The site on this bacterial putative pre-16S rRNA nuclease poses a mixed chemical problem. Leucines, an isoleucine and a tryptophan offer nonpolar surface to bury, but they lie among charged and polar groups that are costly to strip of water without supplying new partners.

The target sequence is: MRILGLDYGEKRMGVAVCDELGLTAQGLPTLIRKTKKQDLETLQKLIDTYNIEKIVIGYPVRLDGTEGIQCDKVNRFCEILAENFSLPIVKWSEELSTKEAEEILINSGVRWRKRKDKIDKLAACLILQGYLDSIGGKE

The starting design, a 92-residue minibinder, is: DEDIEEEKARKRALFIRIIILVEAVREYLESDDGEDDEEEREEVFEELEDIEEIIEELEDRYPSIMNRHDKRKLDFFKKKREELFEKVLKKQ

All structures and binding outcomes here come from computational prediction, and none is measured.

At the start, binder helix 1 lays I16, I19 and I20 against a surface that includes target I104, L105, W112, L122 and L126. Helix 2 reaches target R113, while helix 3 covers target L23, T24 and D133. Each round mutates the best design so far, called the template.

## Round 1: E35D

E35D is probably a neutral change for predicted binding. This binder loop position has no steady target contact as either glutamate or the shorter aspartate. The starting design remains the template.

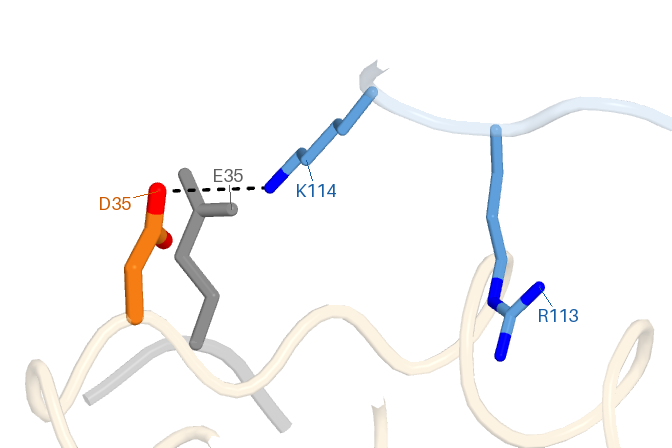
E35D near target R113 and K114, with the old side chain in gray, the new one in orange and target residues in blue. Throughout, dashed lines are the polar contacts of just the one model drawn; only those that persist from model to model count as bonds in the text.

## Round 2: E40Q

Introducing E40Q is expected to leave binding intact. In helix 2, E40 rests against target R113 and forms a salt bridge with it, whereas the uncharged glutamine only grazes target R115. The bridge seems dispensable, perhaps because water competes well for exposed charges. The mutation is not kept.

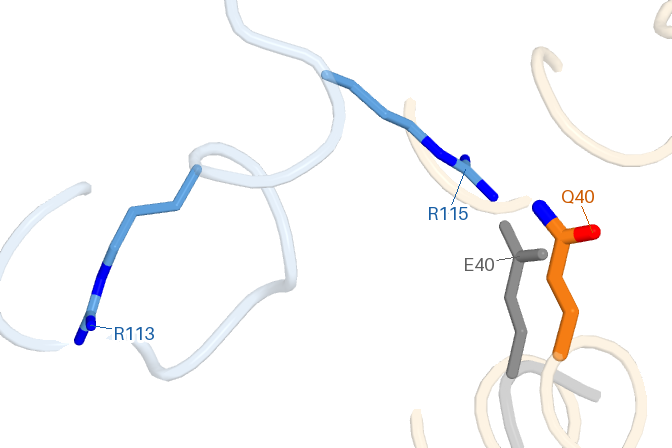
E40Q with target R113 and R115.

## Round 3: E40H

The E40H mutant looks like a wash in the prediction. Histidine trades the bridge to target R113 for a hydrogen bond to target R115, and binder E43 settles against target R111. One polar arrangement apparently serves as well as the other, and the template stays.

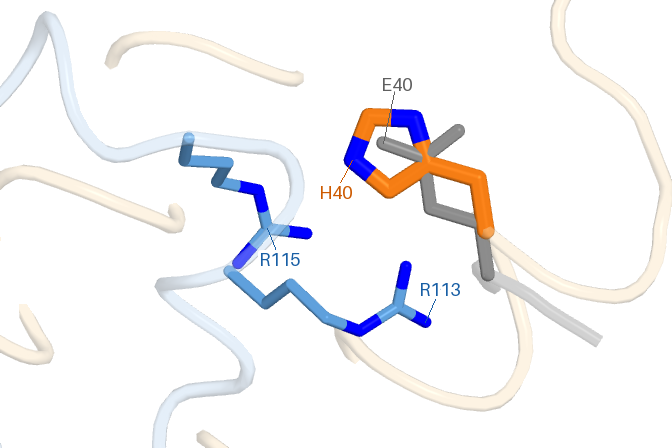
E40H with target R113 and R115.

## Round 4: F77Y

What F77Y does is boost predicted binding. Both rings lie against target T24 from helix 3, and elsewhere binder E43 gains contact with target R111. Tyrosine's hydroxyl may suit this partly polar neighborhood, but no new hydrogen bond appears, so the contacts do not really explain the gain. F77Y joins the template.

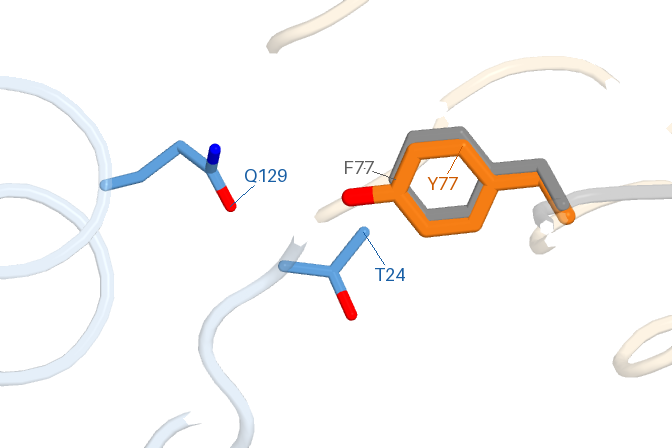
F77Y with target T24 and Q129.

## Round 5: E27R and E35H

In the variant with E27R and E35H, modelled binding is about as strong as in the template. On helix 1, E27 touches target K118 and pairs with target K121. Arginine instead leans on target W112 and pairs with target D117, so the reversed charge finds a new partner, which may compensate. Loop position 35 still has no steady contact, and binder E43 leaves target R111. Neither mutation is kept.

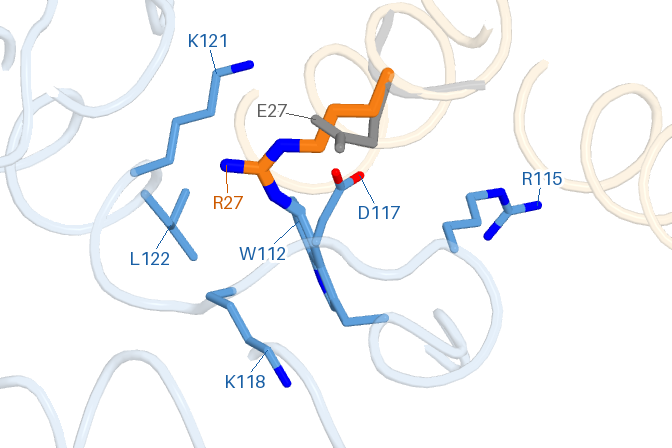
E27R with target W112, D117, K118 and K121.

## Round 6: R61N

The prediction marks R61N as probably neutral. Neither side chain at this helix 2 position engages the target steadily. A salt bridge between binder E40 and target R115 disappears elsewhere without evident cost, and the template is unchanged.

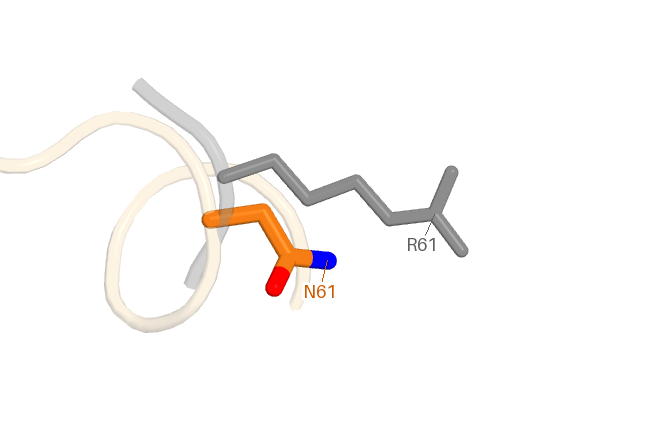
R61N, with no target residue close enough to be drawn.

## Round 7: I19L and A24M

Introducing I19L and A24M is predicted to raise binding. Both sit on helix 1. I19 contacts target L126 and Q129, while leucine keeps only Q129. A24 has no steady contact in this template, but methionine reaches target V110 and W112.

A long, flexible, nonpolar side chain is well suited to covering valine and tryptophan, which is a plausible source of the gain, although neither mutation is tested alone. The pair comes out ahead even though binder I20 loses target I104, and binder E30 and E40 lose their bridges to target K121 and R115, respectively. Both mutations join F77Y in the template.

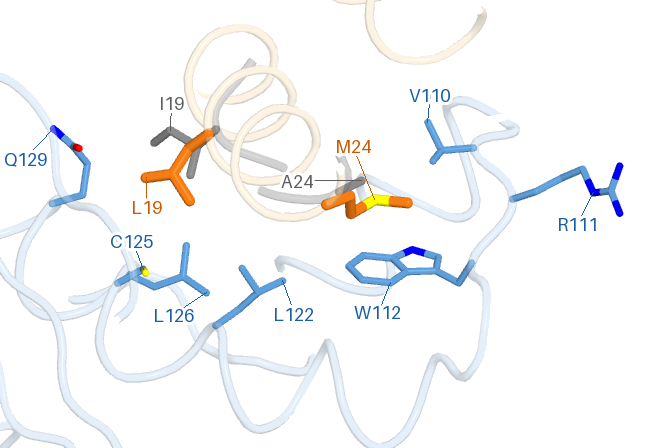
I19L and A24M with target V110, W112, L126 and Q129.

## Round 8: I16T and E23Q

As modelled, the I16T and E23Q mutant looks no better or worse. On helix 1, threonine keeps I16's contact with target I104 but exchanges target L96 and L126 for a hydrogen bond to target E100. Glutamine preserves E23's hydrogen bond to the backbone of target G27 while shedding target Q26, L122 and C125. Binder I20 also slips off target W112. The new hydrogen bond may offset some lost packing, and the template stands.

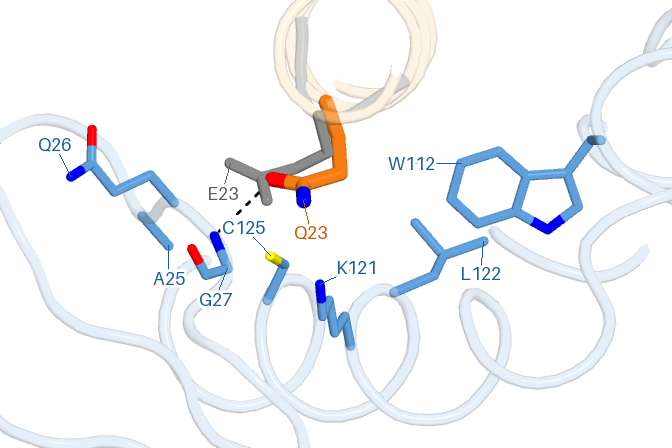
E23Q with target Q26, G27, L122 and C125.

## Round 9: L19Q and I20L

What L19Q and I20L do together is sharply reduce predicted binding. Position 19 gives up its contact with target Q129 for a hydrogen bond to the backbone of target A25. Position 20 meets target L105, W112 and L122 both before and after. Burying a polar amide may cost more than its hydrogen bond repays, or leucine's different branching may fit the same neighbors less well. This round cannot separate the two, and both are discarded.

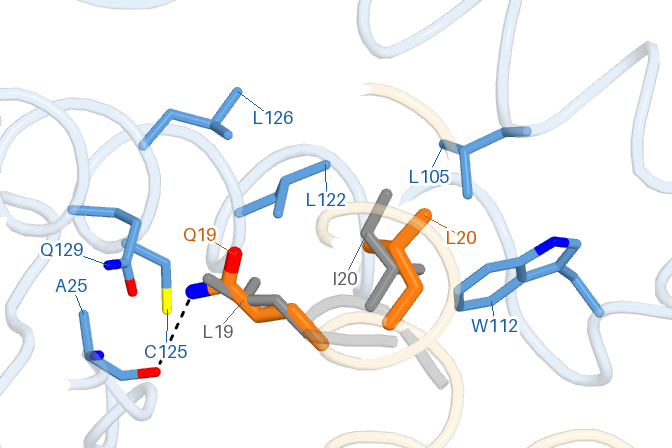
L19Q and I20L with target A25, L105, W112, L122 and Q129.

## Round 10: D37T

In the D37T variant, computed binding roughly matches the template's. This loop residue has no lasting target contact in either form. Elsewhere, binder A13 leaves target I104 and binder E40 loses its bridge to target R113, with no apparent penalty. D37T is not carried forward.

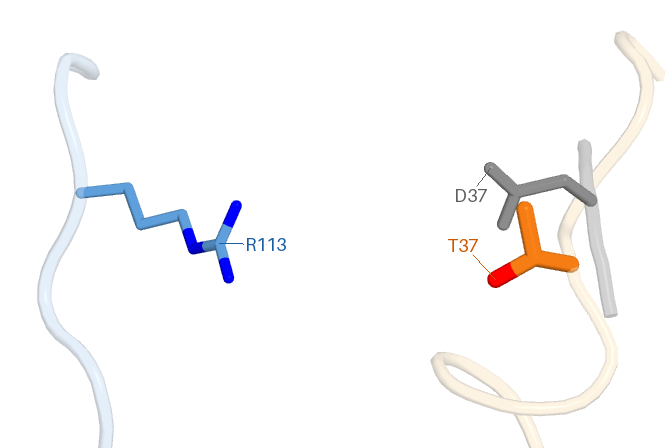
D37T near target R113.

## Round 11: K73M and F76A

K73M with F76A is probably a neutral change, by the prediction. On helix 3, K73 touches target T24 and bridges to target D133, while F76 covers target D19 and T24. Methionine and alanine merely skim this patch. The contacts do not explain why such losses are tolerated, a reminder that a visible contact need not be essential. The template keeps K73 and F76.

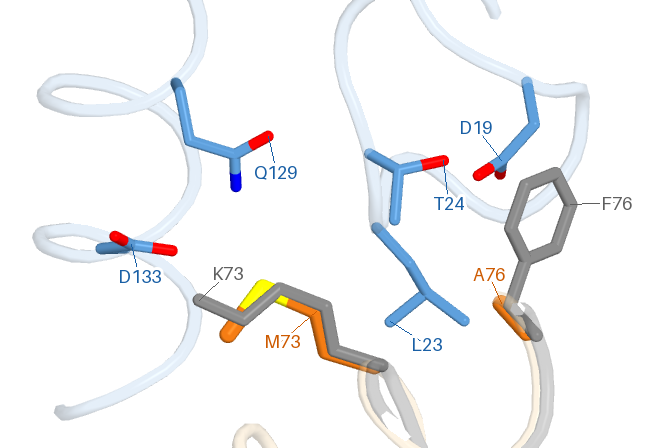
K73M and F76A with target D19, L23, T24 and D133.

## Round 12: E35D

Introducing E35D into the current template should leave predicted binding intact. The loop position again lacks a steady partner. Binder E47 gains a salt bridge to target R115 and binder I20 loses target W112, with no clear net effect. The mutation is set aside.

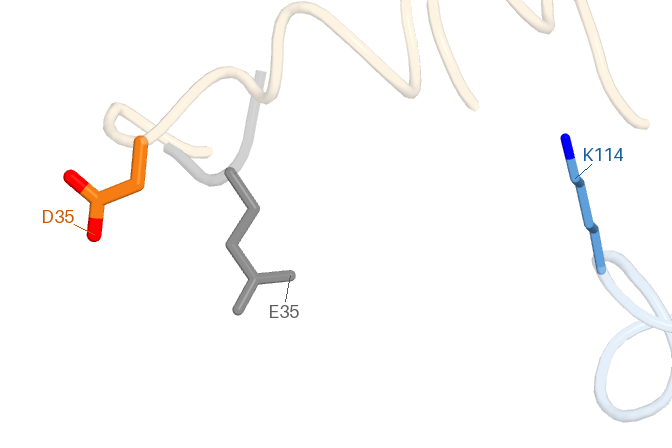
E35D near target K114.

## Round 13: E43Q

The E43Q mutant looks like a wash in the model. On helix 2, E43 now lies against target R113 in a salt bridge, whereas glutamine only brushes target R111. Binder E40 also loses its bridge to R113, and binder R17 leaves target S108. Charge pairing with that target arginine therefore seems to add little. The template stays.

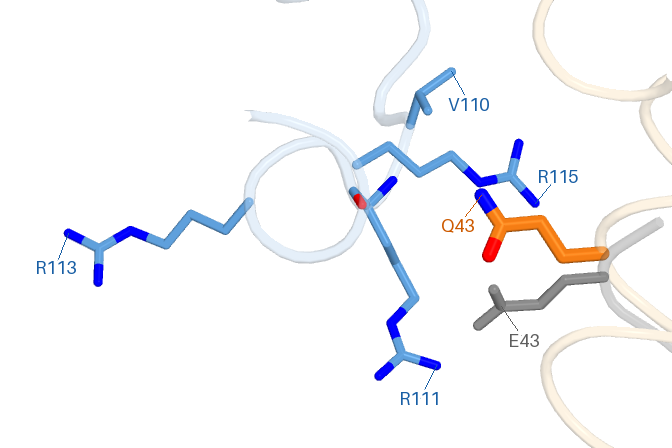
E43Q with target R111 and R113.

## Round 14: E23Q and E47N

E23Q and E47N basically leave computed binding as it was. Glutamine holds on to target L122 and the G27 backbone but releases target Q26 and C125. An amide can accept a hydrogen bond much as a carboxylate can, which may explain the tolerance. On helix 2, position 47 loses a faint contact with target R111, and elsewhere binder E27 loses its bridge to target K121. Neither mutation is kept.

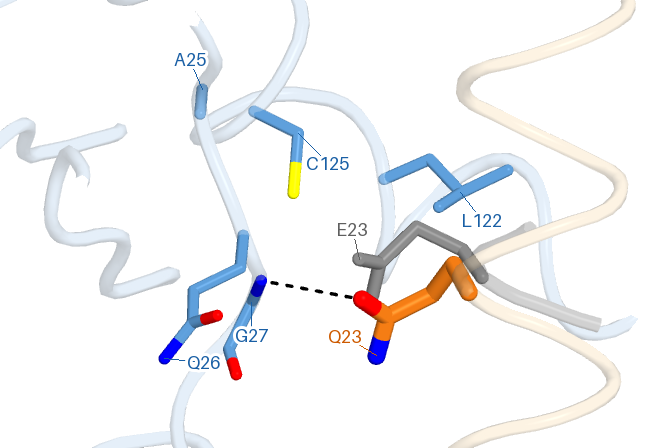
E23Q with target Q26, G27, L122 and C125.

## Round 15: H69R and F76Y

In the variant with H69R and F76Y, predicted binding is weaker than in the template. On helix 3, H69 sits against target L23, D133 and G136 and hydrogen bonds to D133. Arginine keeps target L23 and G136, bridges to D133 and hydrogen bonds to the target backbone at G22, L23 and L132. Tyrosine retains F76's contacts with target D19 and T24.

Elsewhere, binder M24 and E40 engage target R115, while binder A13 loses target I104 and the bridge from E40 to target R113 breaks. The added polar contacts may not repay the cost of dehydrating and ordering these side chains, but neither mutation can be blamed alone. Both are dropped.

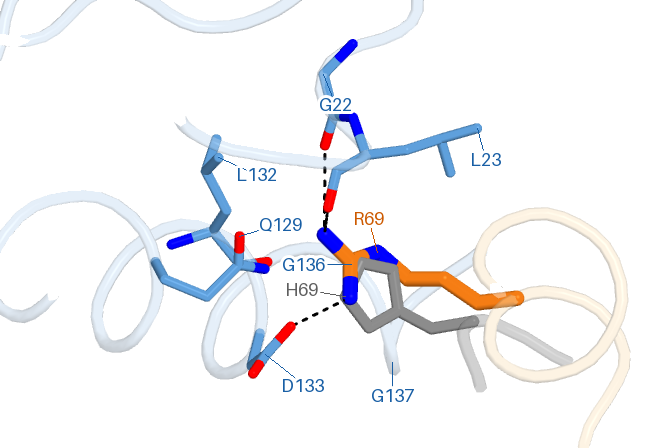
H69R with target G22, L23, L132, D133 and G136.

## Round 16: E40K and R68L

Introducing E40K and R68L is expected to preserve binding. Lysine loses E40's hold on target R113 and finds no steady replacement, so even charge reversal appears tolerable here. Position 68, on helix 3, only grazes target E139 in either form. The template is unchanged.

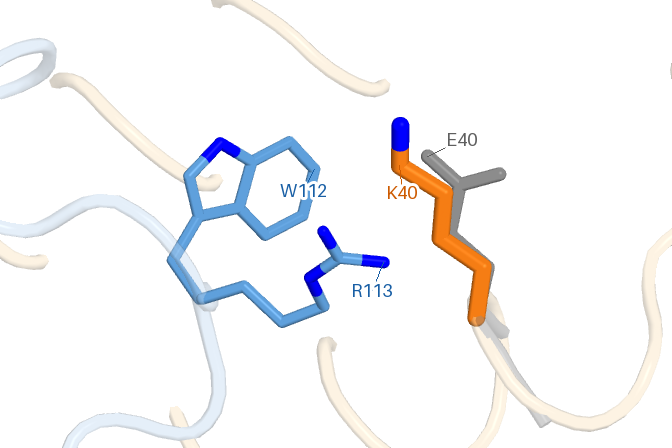
E40K with target W112 and R113.

## Round 17: L19F and K73R

The L19F and K73R mutant looks like a large step backward in predicted binding. Phenylalanine adds target A25, C125 and L126 to leucine's contact with Q129. Arginine keeps K73's bridge to target D133 but leaves target T24. Binder R17 and I20 gain contacts, while binder A13, E27 and H69 lose some. These scattered shifts suggest that the bulky ring may disturb how the binder seats, though K73R could contribute. Both are rejected.

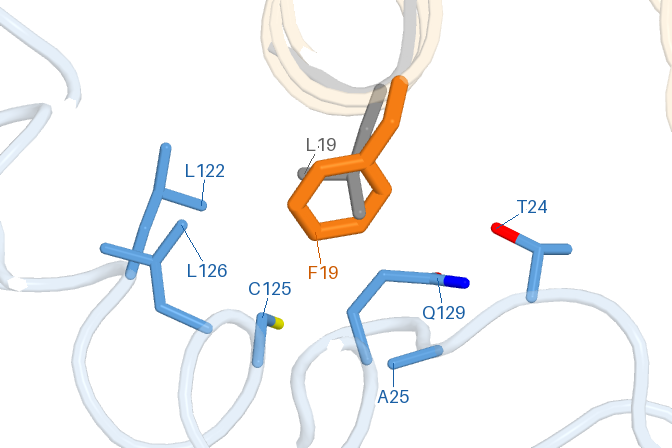
L19F with target A25, C125, L126 and Q129.

## Round 18: E40K and Y77L

What E40K and Y77L do is reduce modelled binding. Lysine again loses target R113, while leucine, like tyrosine, rests on target T24. Because E40K is tolerated alongside R68L in round 16, the missing aromatic ring is the likelier cause, although Y77L is not tested alone. The template keeps E40 and Y77.

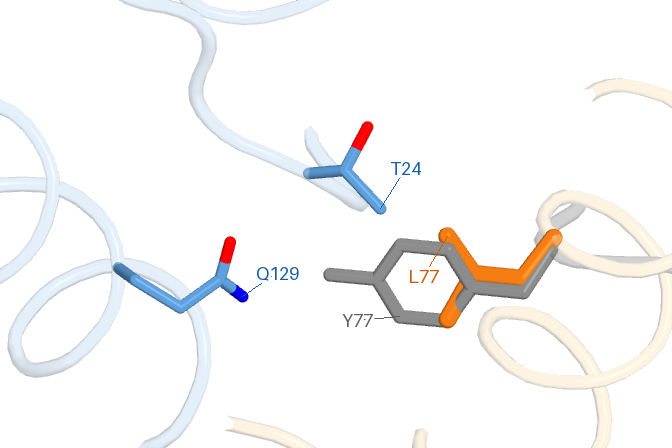
Y77L with target T24 and Q129.

## Round 19: E40D

In the E40D variant, predicted binding is about as strong as in the template. Aspartate keeps the negative charge but loses steady contact with target R113, presumably because it is shorter. This fits the earlier signs that the bridge is optional, and the mutation is not kept.

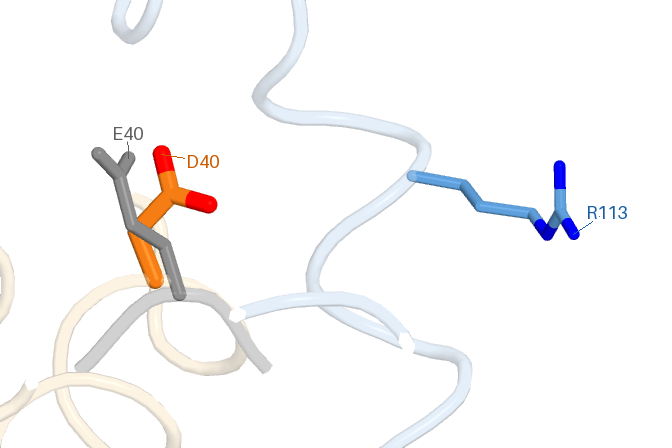
E40D with target R113.

## The resulting design

The best design overall carries I19L, A24M and F77Y: DEDIEEEKARKRALFIRILILVEMVREYLESDDGEDDEEEREEVFEELEDIEEIIEELEDRYPSIMNRHDKRKLDFYKKKREELFEKVLKKQ

It is predicted to bind better than the starting design, and its interface is modelled with confidence.

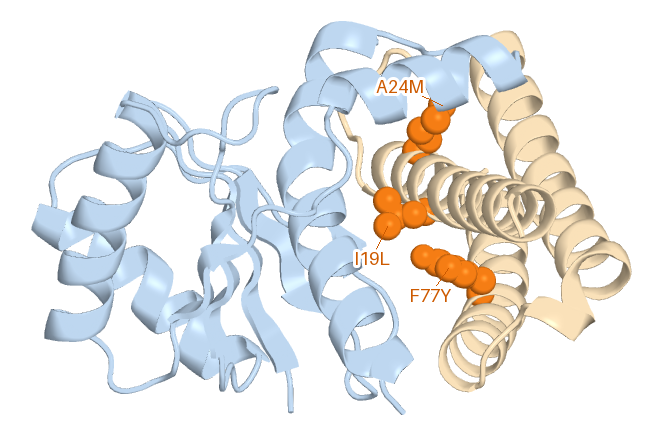
The final complex, with the target in pale blue, the binder in pale orange and side chains that differ from the start as orange spheres.

## What this target wants

The predictions favor a well-fitted nonpolar face on binder helix 1. I16 and I20 cover target L96, I104, L105, W112, L122 and L126, and the preferred design pairs leucine at 19 with a methionine at 24 that reaches target V110 and W112. A medium-sized aliphatic residue looks safest at 19, since both large losses involve a polar or aromatic replacement there, each alongside another mutation. At binder position 23, either glutamate or glutamine can hydrogen bond to the target G27 backbone.

On helix 3, the predictions favor tyrosine at 77 against target T24, the only gain traced to a single mutation. They also support keeping histidine at 69 beside target D133. The salt bridges from binder positions 27, 40 and 43 appear negotiable, and the loop mutations offer nothing.

The combinations to avoid are L19Q with I20L and L19F with K73R, followed by H69R with F76Y and E40K with Y77L. Some of these add contacts and still fare worse, so the predictions appear to favor side chains of suitable size and polarity over those that simply touch more of the target.